Side-chain swaps in a minibinder against a Bacillales protein

The target was the integron-associated effector binding protein domain-containing protein from Bacillales.

Target sequence: MSEQNVVNIENLWTTRTERLGNRLLIGVQNQLPQSYEEEQQLFATLEARRSEIQNLTMDNNTYMVIHDDGSRMTVARLVSRVSDVPAGMVSLALPEEEYAVFRFEEKYICTFWQYFCDHEHHQKYGINTVKARFETFNDTLQPNGITEIYYPKE

Starting binder: SRIREILEDIAEGAKEGDEELIEDALIQLPVSDIPEMAEVLREFEPEDREDVLNVLAKFAVFQNIFKLLNS

Predicted structure:
Amino acid sequence: MSEQNVVNIENLWTTRTERLGNRLLIGVQNQLPQSYEEEQQLFATLEARRSEIQNLTMDNNTYMVIHDDGSRMTVARLVSRVSDVPAGMVSLALPEEEYAVFRFEEKYICTFWQYFCDHEHHQKYGINTVKARFETFNDTLQPNGITEIYYPKE
Amino acid sequence: SRIREILEDIAEGAKEGDEELIEDALIQLPVSDIPEMAEVLREFEPEDREDVLNVLAKFAVFQNIFKLLNS
Repeated sequence: MSEQNVVNIENLWTTRTERLGNRLLIGVQNQLPQSYEEEQQLFATLEARRSEIQNLTMDNNTYMVIHDDGSRMTVARLVSRVSDVPAGMVSLALPEEEYAVFRFEEKYICTFWQYFCDHEHHQKYGINTVKARFETFNDTLQPNGITEIYYPKE
Repeated sequence: SRIREILEDIAEGAKEGDEELIEDALIQLPVSDIPEMAEVLREFEPEDREDVLNVLAKFAVFQNIFKLLNS
């Protein structure tokens, strides 16, 4: 067994703590597991029907939320209040929470998931694995090859 | 096998920057194939396996594969 320099893989991401107030989301959802096409269809449907969503905020993020104990994905936009929900869409409320936010270059996404499939690593960062988590998509992050994933703390 | 060929196309697409090849391959992977994908990927050369996994990791539908490979 050779000795090698061990790269600390935690240096591949930066972590910040961010407290977010209540977030009201309107979008489309599906049960997991789903196919690649079904996952892409959620994003495509939201974009095609975005103008039907009332009370959109200046927040231009698309939220991909994994919730219901990992059994459901909702792809949605932030609204200031929920009024009429378009047919075939849902509302989702994320309570005020403190998040561990992981920011890293997209090319390290595989290493990120390999690391966080270990429950002890969730505990190390104080991550609650039952509450909703999400990834944000916008005109700044993905065009620059950057990923941000929000894990609720507890 | 068909799963192996599809995964090899993903690895090739990643190496060549061929986004169309990658997307055509991803469309062919039904959700029920993730356990077989993990078994096949264990047989891949490390570089090819890494290339495939970097593609799959971008999509929530495939993220459970990491739990299977880690066991």

Every structure and binding outcome here was predicted from a model of the interface, and none was measured.

1. The first mutant changed binder alanine 57 to glycine. In helix 4, the alanine had rested against target Ile109 and Cys110, its backbone hydrogen-bonded to Trp113. The swap was a predicted winner for binding and became the reference, the design to beat. Glycine kept only the hydrogen bond, but binder Asn54 now met target Ile109 and bonded to the backbone of Lys107 and Cys110. Removing the methyl group probably let the helix settle closer.

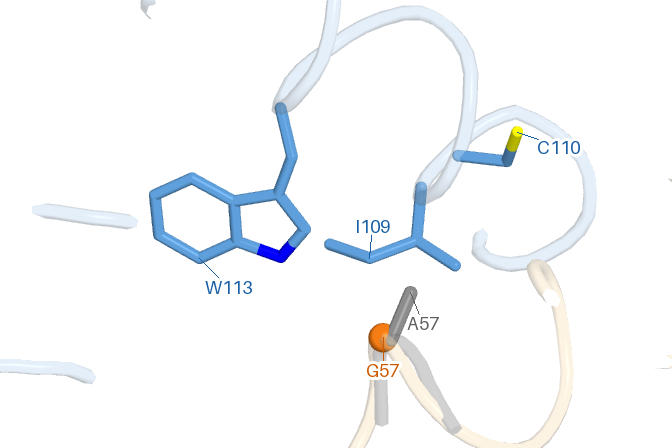
Alanine 57 to glycine, with the old side chain in gray, the new residue in orange and target Ile109, Cys110 and Trp113 in blue. Each close-up shows one of several predicted models, with close polar atoms joined by dashes; the text counts only contacts that most of the models share.

2. Phenylalanine 66 to valine replaced a ring in binder helix 5 that lay against target Cys110, Trp113 and Gln114. This mutant was predicted to be about as able to bind as the reference, and was not kept. Valine still reached Trp113 and Gln114, which apparently sufficed without its touching Cys110.

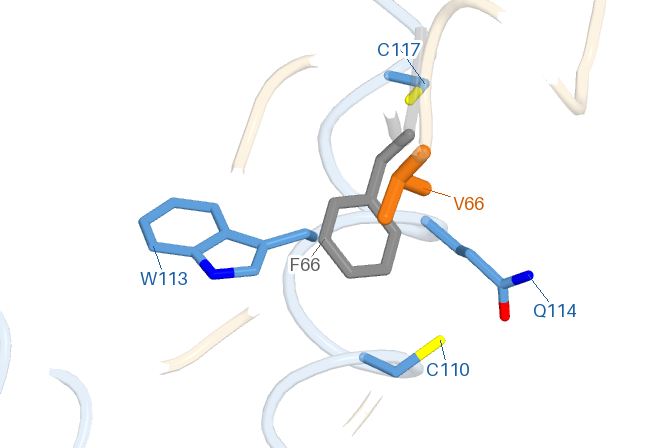
Phenylalanine 66 to valine, beside target Cys110, Trp113, Gln114 and Cys117.

3. Binder glycine 57, whose backbone bonded to target Trp113, was changed to tyrosine. Carrying this swap, the binder was expected to attach less firmly. The ring pressed against target Ile109, Cys110 and Trp113, but the hydrogen bond disappeared, suggesting that bulk held the backbone away.

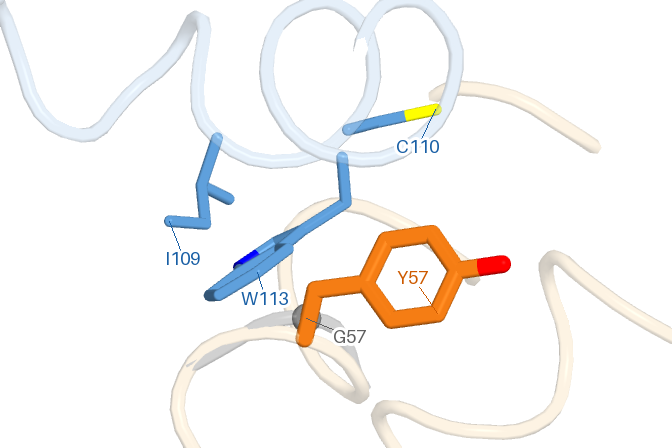
Glycine 57 to tyrosine, beside target Ile109, Cys110 and Trp113.

4. This mutant combined phenylalanine 59 to leucine, in a binder loop, with phenylalanine 62 to histidine, in helix 5. Both rings had touched target Tyr36. Far weaker binding was computed for the pair. No reliable bound arrangement emerged, and the effects of the two swaps could not be separated.

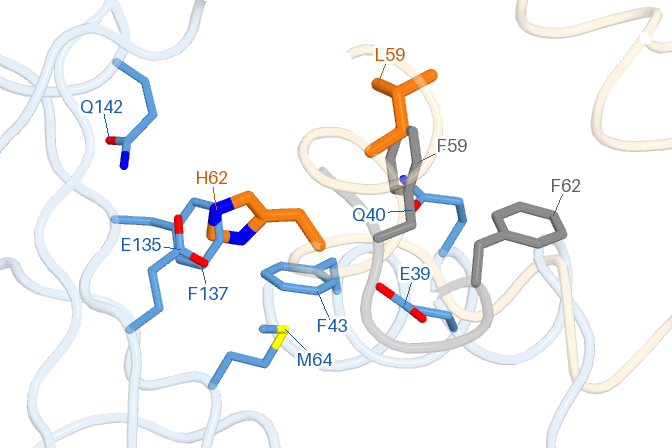
Phenylalanine 59 to leucine and phenylalanine 62 to histidine, laid onto the earlier design's pose near target Glu39, Gln40, Phe43 and Met64.

5. Phenylalanine 62 to aspartate exchanged a binder ring beside target Tyr36 for a short, charged group. Introduced into the reference, it produced a large loss in predicted binding. The binder could not be placed with confidence, perhaps because it depended on aromatic packing against the tyrosine.

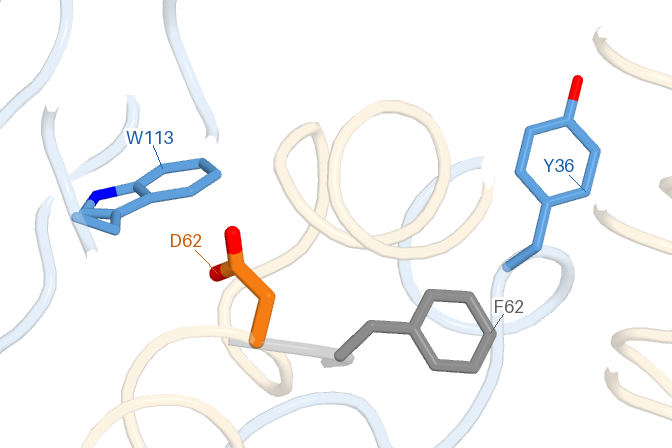
Phenylalanine 62 to aspartate, with target Tyr36 and Trp113.

6. Valine 31 to alanine shortened a side chain in binder helix 3 that had leaned on target Pro33. The swap was a predicted winner by a wide margin and became the reference. Alanine lay against target Gln34, their backbones hydrogen-bonded, while binder Val61 reached Pro33. A smaller residue may have fitted this target loop more easily. However, the same bond and Val61 contact had appeared in mutants 2 and 3, so they did not fully explain the gain.

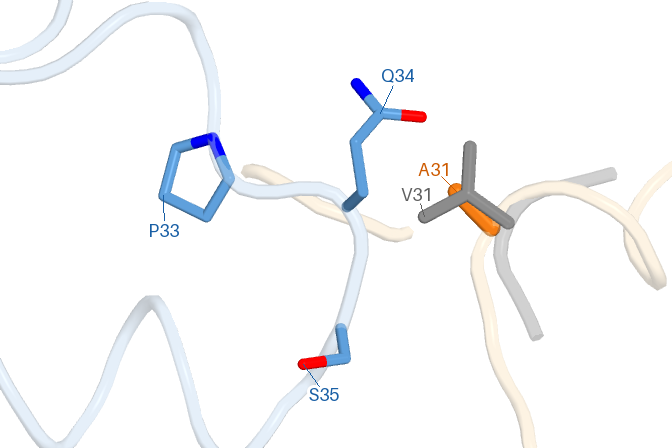
Valine 31 to alanine, beside target Pro33, Gln34 and Ser35.

7. Glycine 57 to leucine added a branched side chain where the binder's backbone bonded to target Trp113. The mutant was predicted to be less able to bind. Like tyrosine, leucine touched target Ile109, Cys110 and Trp113 but forfeited the bond. Binder Phe62 also left target Tyr36, and a new hydrogen bond from binder Gln63 to target Arg133 evidently did not compensate. Close approach seemed to matter more here than added packing.

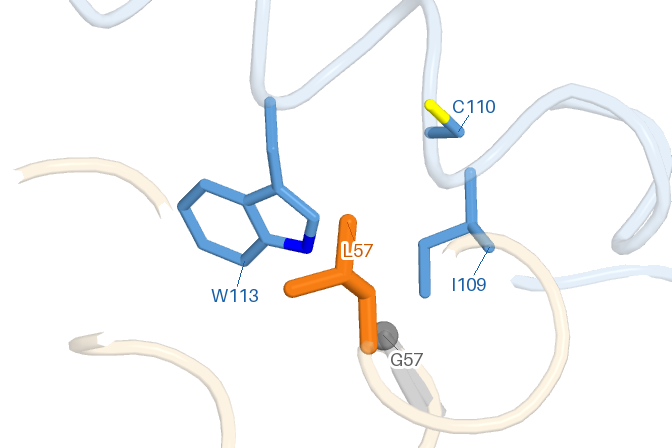
Glycine 57 to leucine, beside target Ile109, Cys110 and Trp113.

8. Leucine 68 to glutamate altered a position in binder helix 5 with no lasting contact to the target. With this swap, the binder was expected to hold about as firmly, and the reference stood. Glutamate found no partner either, probably because it faced away from the interface.

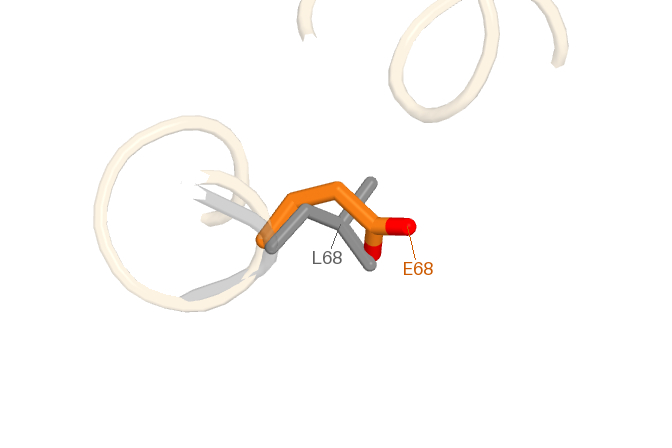
Leucine 68 to glutamate, with no target residue near enough to draw.

9. Alanine 60 to valine was paired with leucine 68 to glutamate. At the start of binder helix 5, the alanine had offered only a backbone hydrogen bond to target Glu39. Tighter binding was computed, and both swaps entered the reference. Valine kept the bond and nestled among target Pro33, Glu39, Met64, Ile66 and Met73. Since the glutamate alone had been neutral, filling this largely hydrophobic pocket was the likely source of the gain.

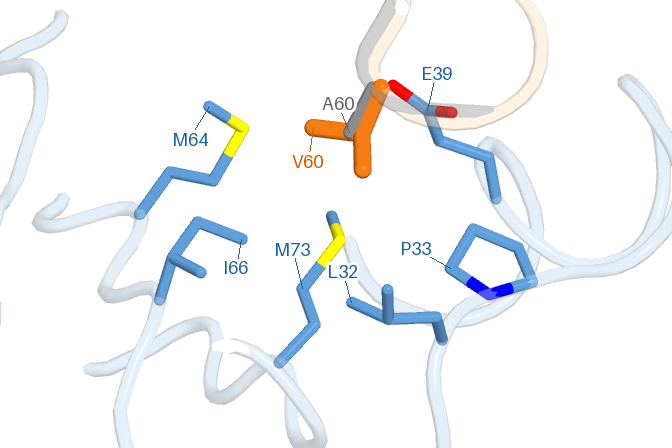
Alanine 60 to valine, among target Leu32, Pro33, Glu39, Met64, Ile66 and Met73.

10. Lysine 67 to alanine trimmed a residue of binder helix 5 that only grazed target Cys117. It produced no net change in predicted binding and was set aside. Alanine made similarly faint contact, so the lysine's length and charge seemed to contribute little.

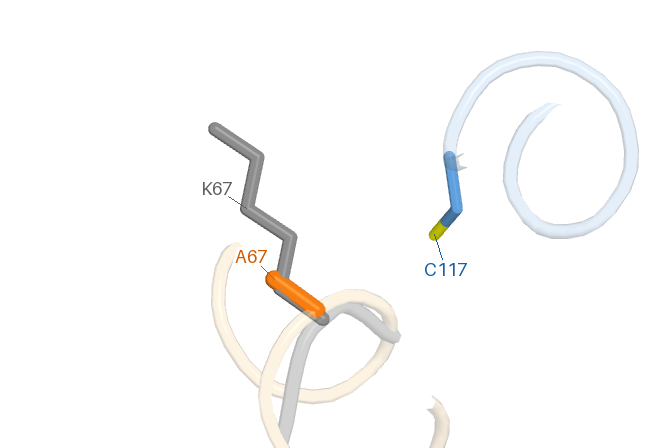
Lysine 67 to alanine, near target Cys117.

11. Isoleucine 27 to glycine removed a side chain in binder helix 2 that had covered target Tyr36 and Glu37. The prediction was neutral for binding, leaving the reference in place. Glycine scarcely reached Tyr36, and binder Glu23 lost its hold on that ring, suggesting that these contacts were dispensable.

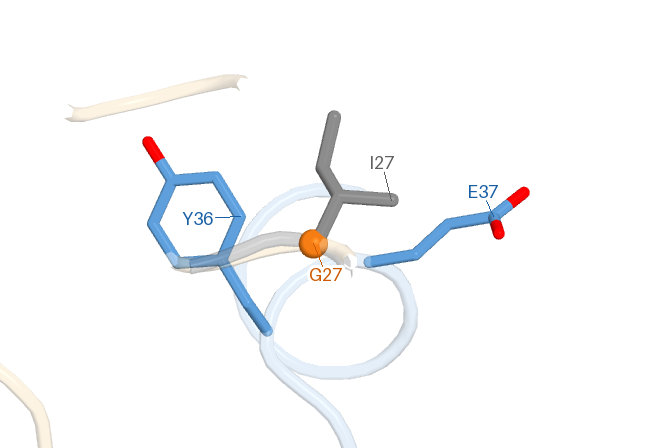
Isoleucine 27 to glycine, beside target Tyr36 and Glu37.

12. Valine 60 to proline changed the binder residue that filled the pocket around target Met64 and bonded to Glu39. The swap was predicted to leave the binder less able to bind. Proline retained most pocket contacts but lost target Pro33 and the hydrogen bond. Its backbone nitrogen has no hydrogen to donate, which probably accounted for the cost.

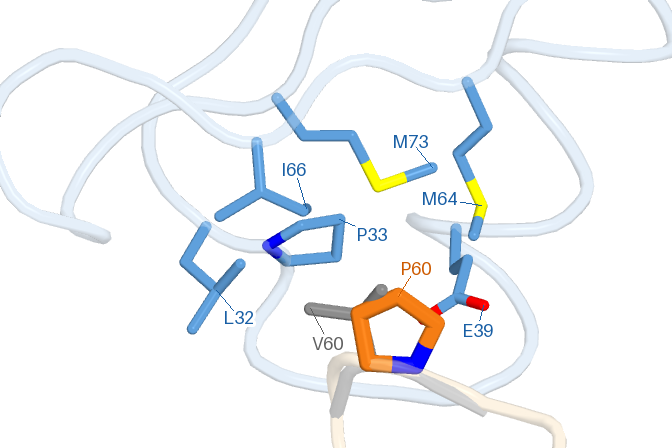
Valine 60 to proline, among target Leu32, Pro33, Glu39, Met64, Ile66 and Met73.

13. Isoleucine 27 to asparagine came with asparagine 70 to histidine. The binder's isoleucine had touched target Tyr36 and Glu37, while its Asn70, in helix 5, brushed target Cys117. Carrying both, the binder was expected to attach with much the same firmness, and neither was kept. Asn27 met only Tyr36, and His70 sat more fully against Cys117. The effects may have been small or may have cancelled.

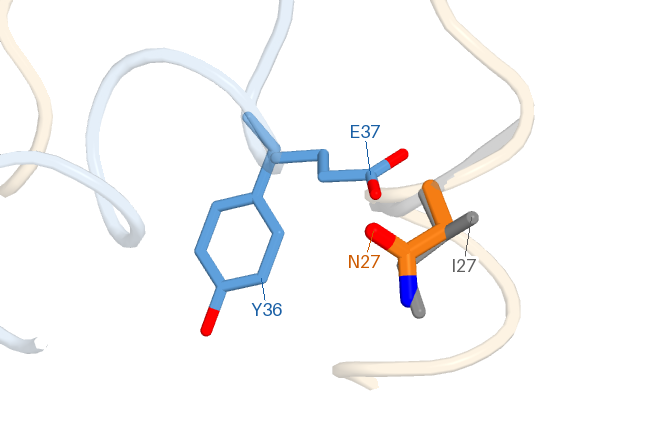
Isoleucine 27 to asparagine, beside target Tyr36 and Glu37.

14. Binder lysine 67, in marginal contact with target Cys117, was changed to valine. Essentially unaltered binding was computed, and lysine stayed. Valine too only skimmed the cysteine, as befitted a position at the rim of the interface.

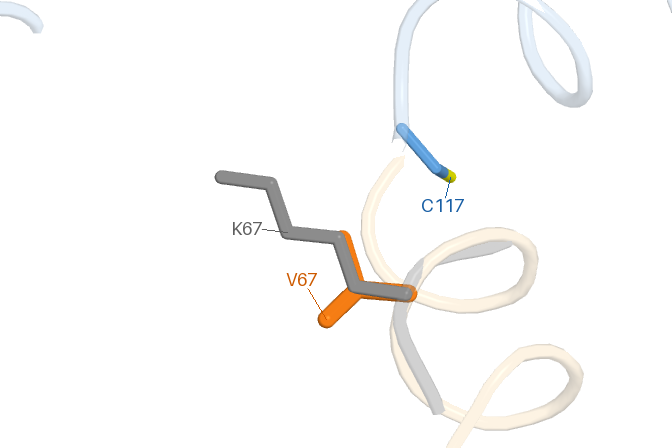
Lysine 67 to valine, near target Cys117.

15. Glutamate 23 to isoleucine replaced a residue of binder helix 2 that lay against target Tyr36 and hydrogen-bonded to it. Placed in the reference, it brought no net change in predicted binding and was not retained. The bond and most of the contact vanished. Such a bond may be worth little where water can substitute.

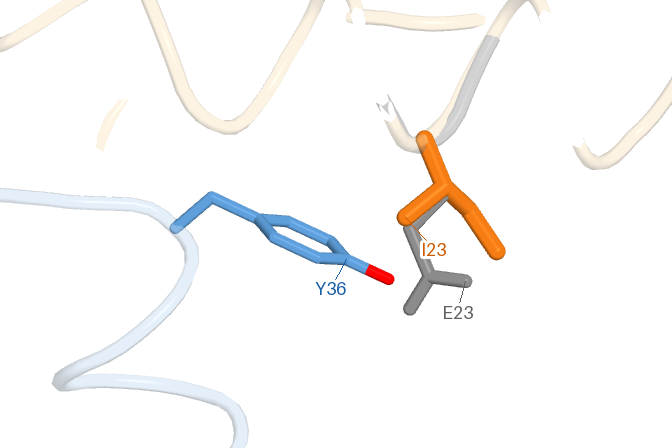
Glutamate 23 to isoleucine, beside target Tyr36.

16. Phenylalanine 59 to histidine altered the binder loop where it touched target Tyr36 and Glu39. The swap was modelled as neutral, and the reference stood. Histidine kept only the Tyr36 contact, and binder Val60 lost target Pro33. A smaller, more polar ring appeared adequate here.

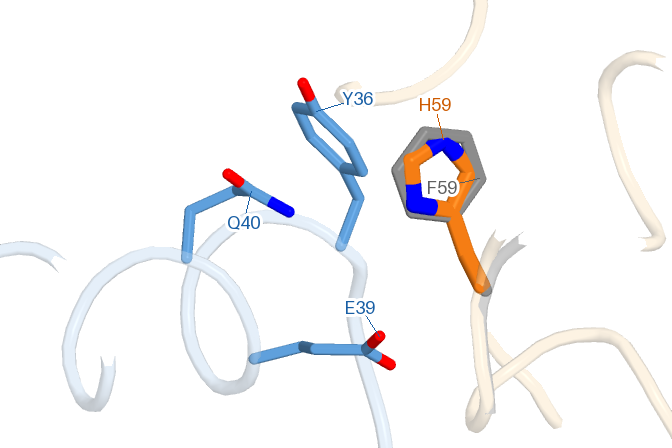
Phenylalanine 59 to histidine, beside target Tyr36, Glu39 and Gln40.

17. Isoleucine 27 to arginine put a positive charge where the binder touched target Tyr36 and Glu37. The mutant was predicted to be about as able to bind and was not adopted. Arginine lay along Tyr36 and formed a salt bridge with Glu37, while binder Glu23 lost its packing against the tyrosine. The bridge perhaps only repaid the cost of drawing its charges out of water.

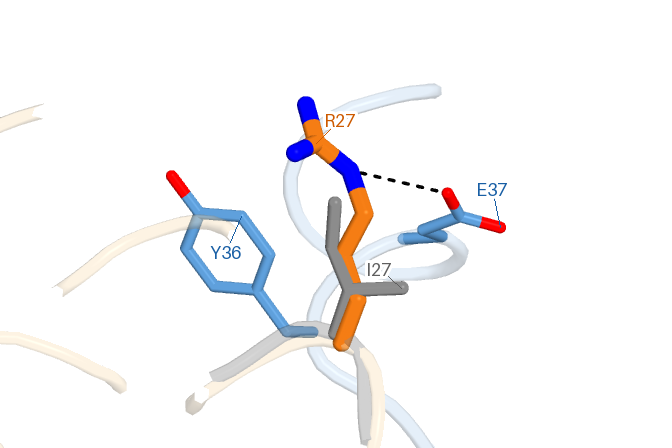
Isoleucine 27 to arginine, beside target Tyr36 and Glu37.

18. Phenylalanine 62 to isoleucine exchanged the binder's ring against target Tyr36 for a branched hydrocarbon. Carrying it, the binder was expected to attach far less firmly. As with aspartate, the model gave no dependable complex. Hydrophobicity alone thus seemed insufficient, and the ring's size and shape may have supported either the interface or the binder's own fold.

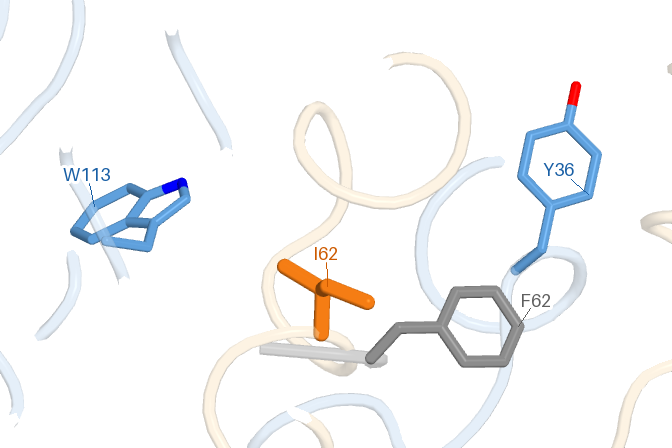
Phenylalanine 62 to isoleucine, with target Tyr36 and Trp113.

The best design overall was mutant 9, predicted to bind far better than the start, with a confidently modelled interface. It carried valine 31 to alanine, alanine 57 to glycine, alanine 60 to valine and leucine 68 to glutamate.

Final binder: SRIREILEDIAEGAKEGDEELIEDALIQLPASDIPEMAEVLREFEPEDREDVLNVLGKFVVFQNIFKELNS

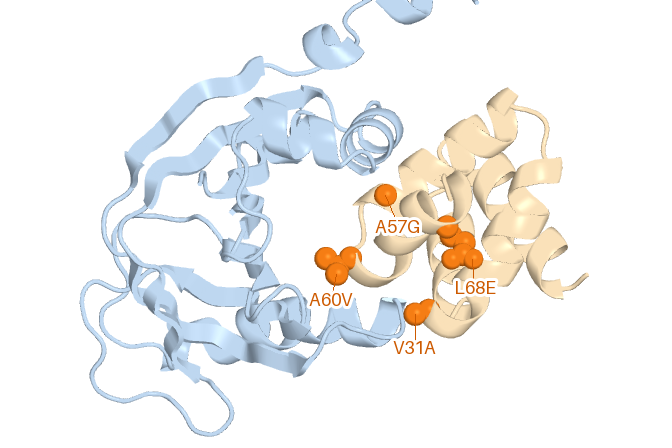
The final complex, with the target in pale blue, the binder in pale orange and side chains that differ from the start as orange spheres.

The predictions favored small residues where the binder's backbone met the target: alanine at 31 against target Gln34, and glycine at 57 against target Trp113. At binder position 60 they favored valine, which filled the pocket at target Met64, Ile66 and Met73 while donating a backbone hydrogen bond to Glu39. They also favored keeping binder Phe62 against target Tyr36, since every mutant lacking it fared far worse. Binder positions 23, 27, 66, 67, 68 and 70 tolerated the swaps tried, and 59 accepted histidine. The changes to avoid, by these predictions, were bulk at 57, proline at 60 and loss of the phenyl ring at 62.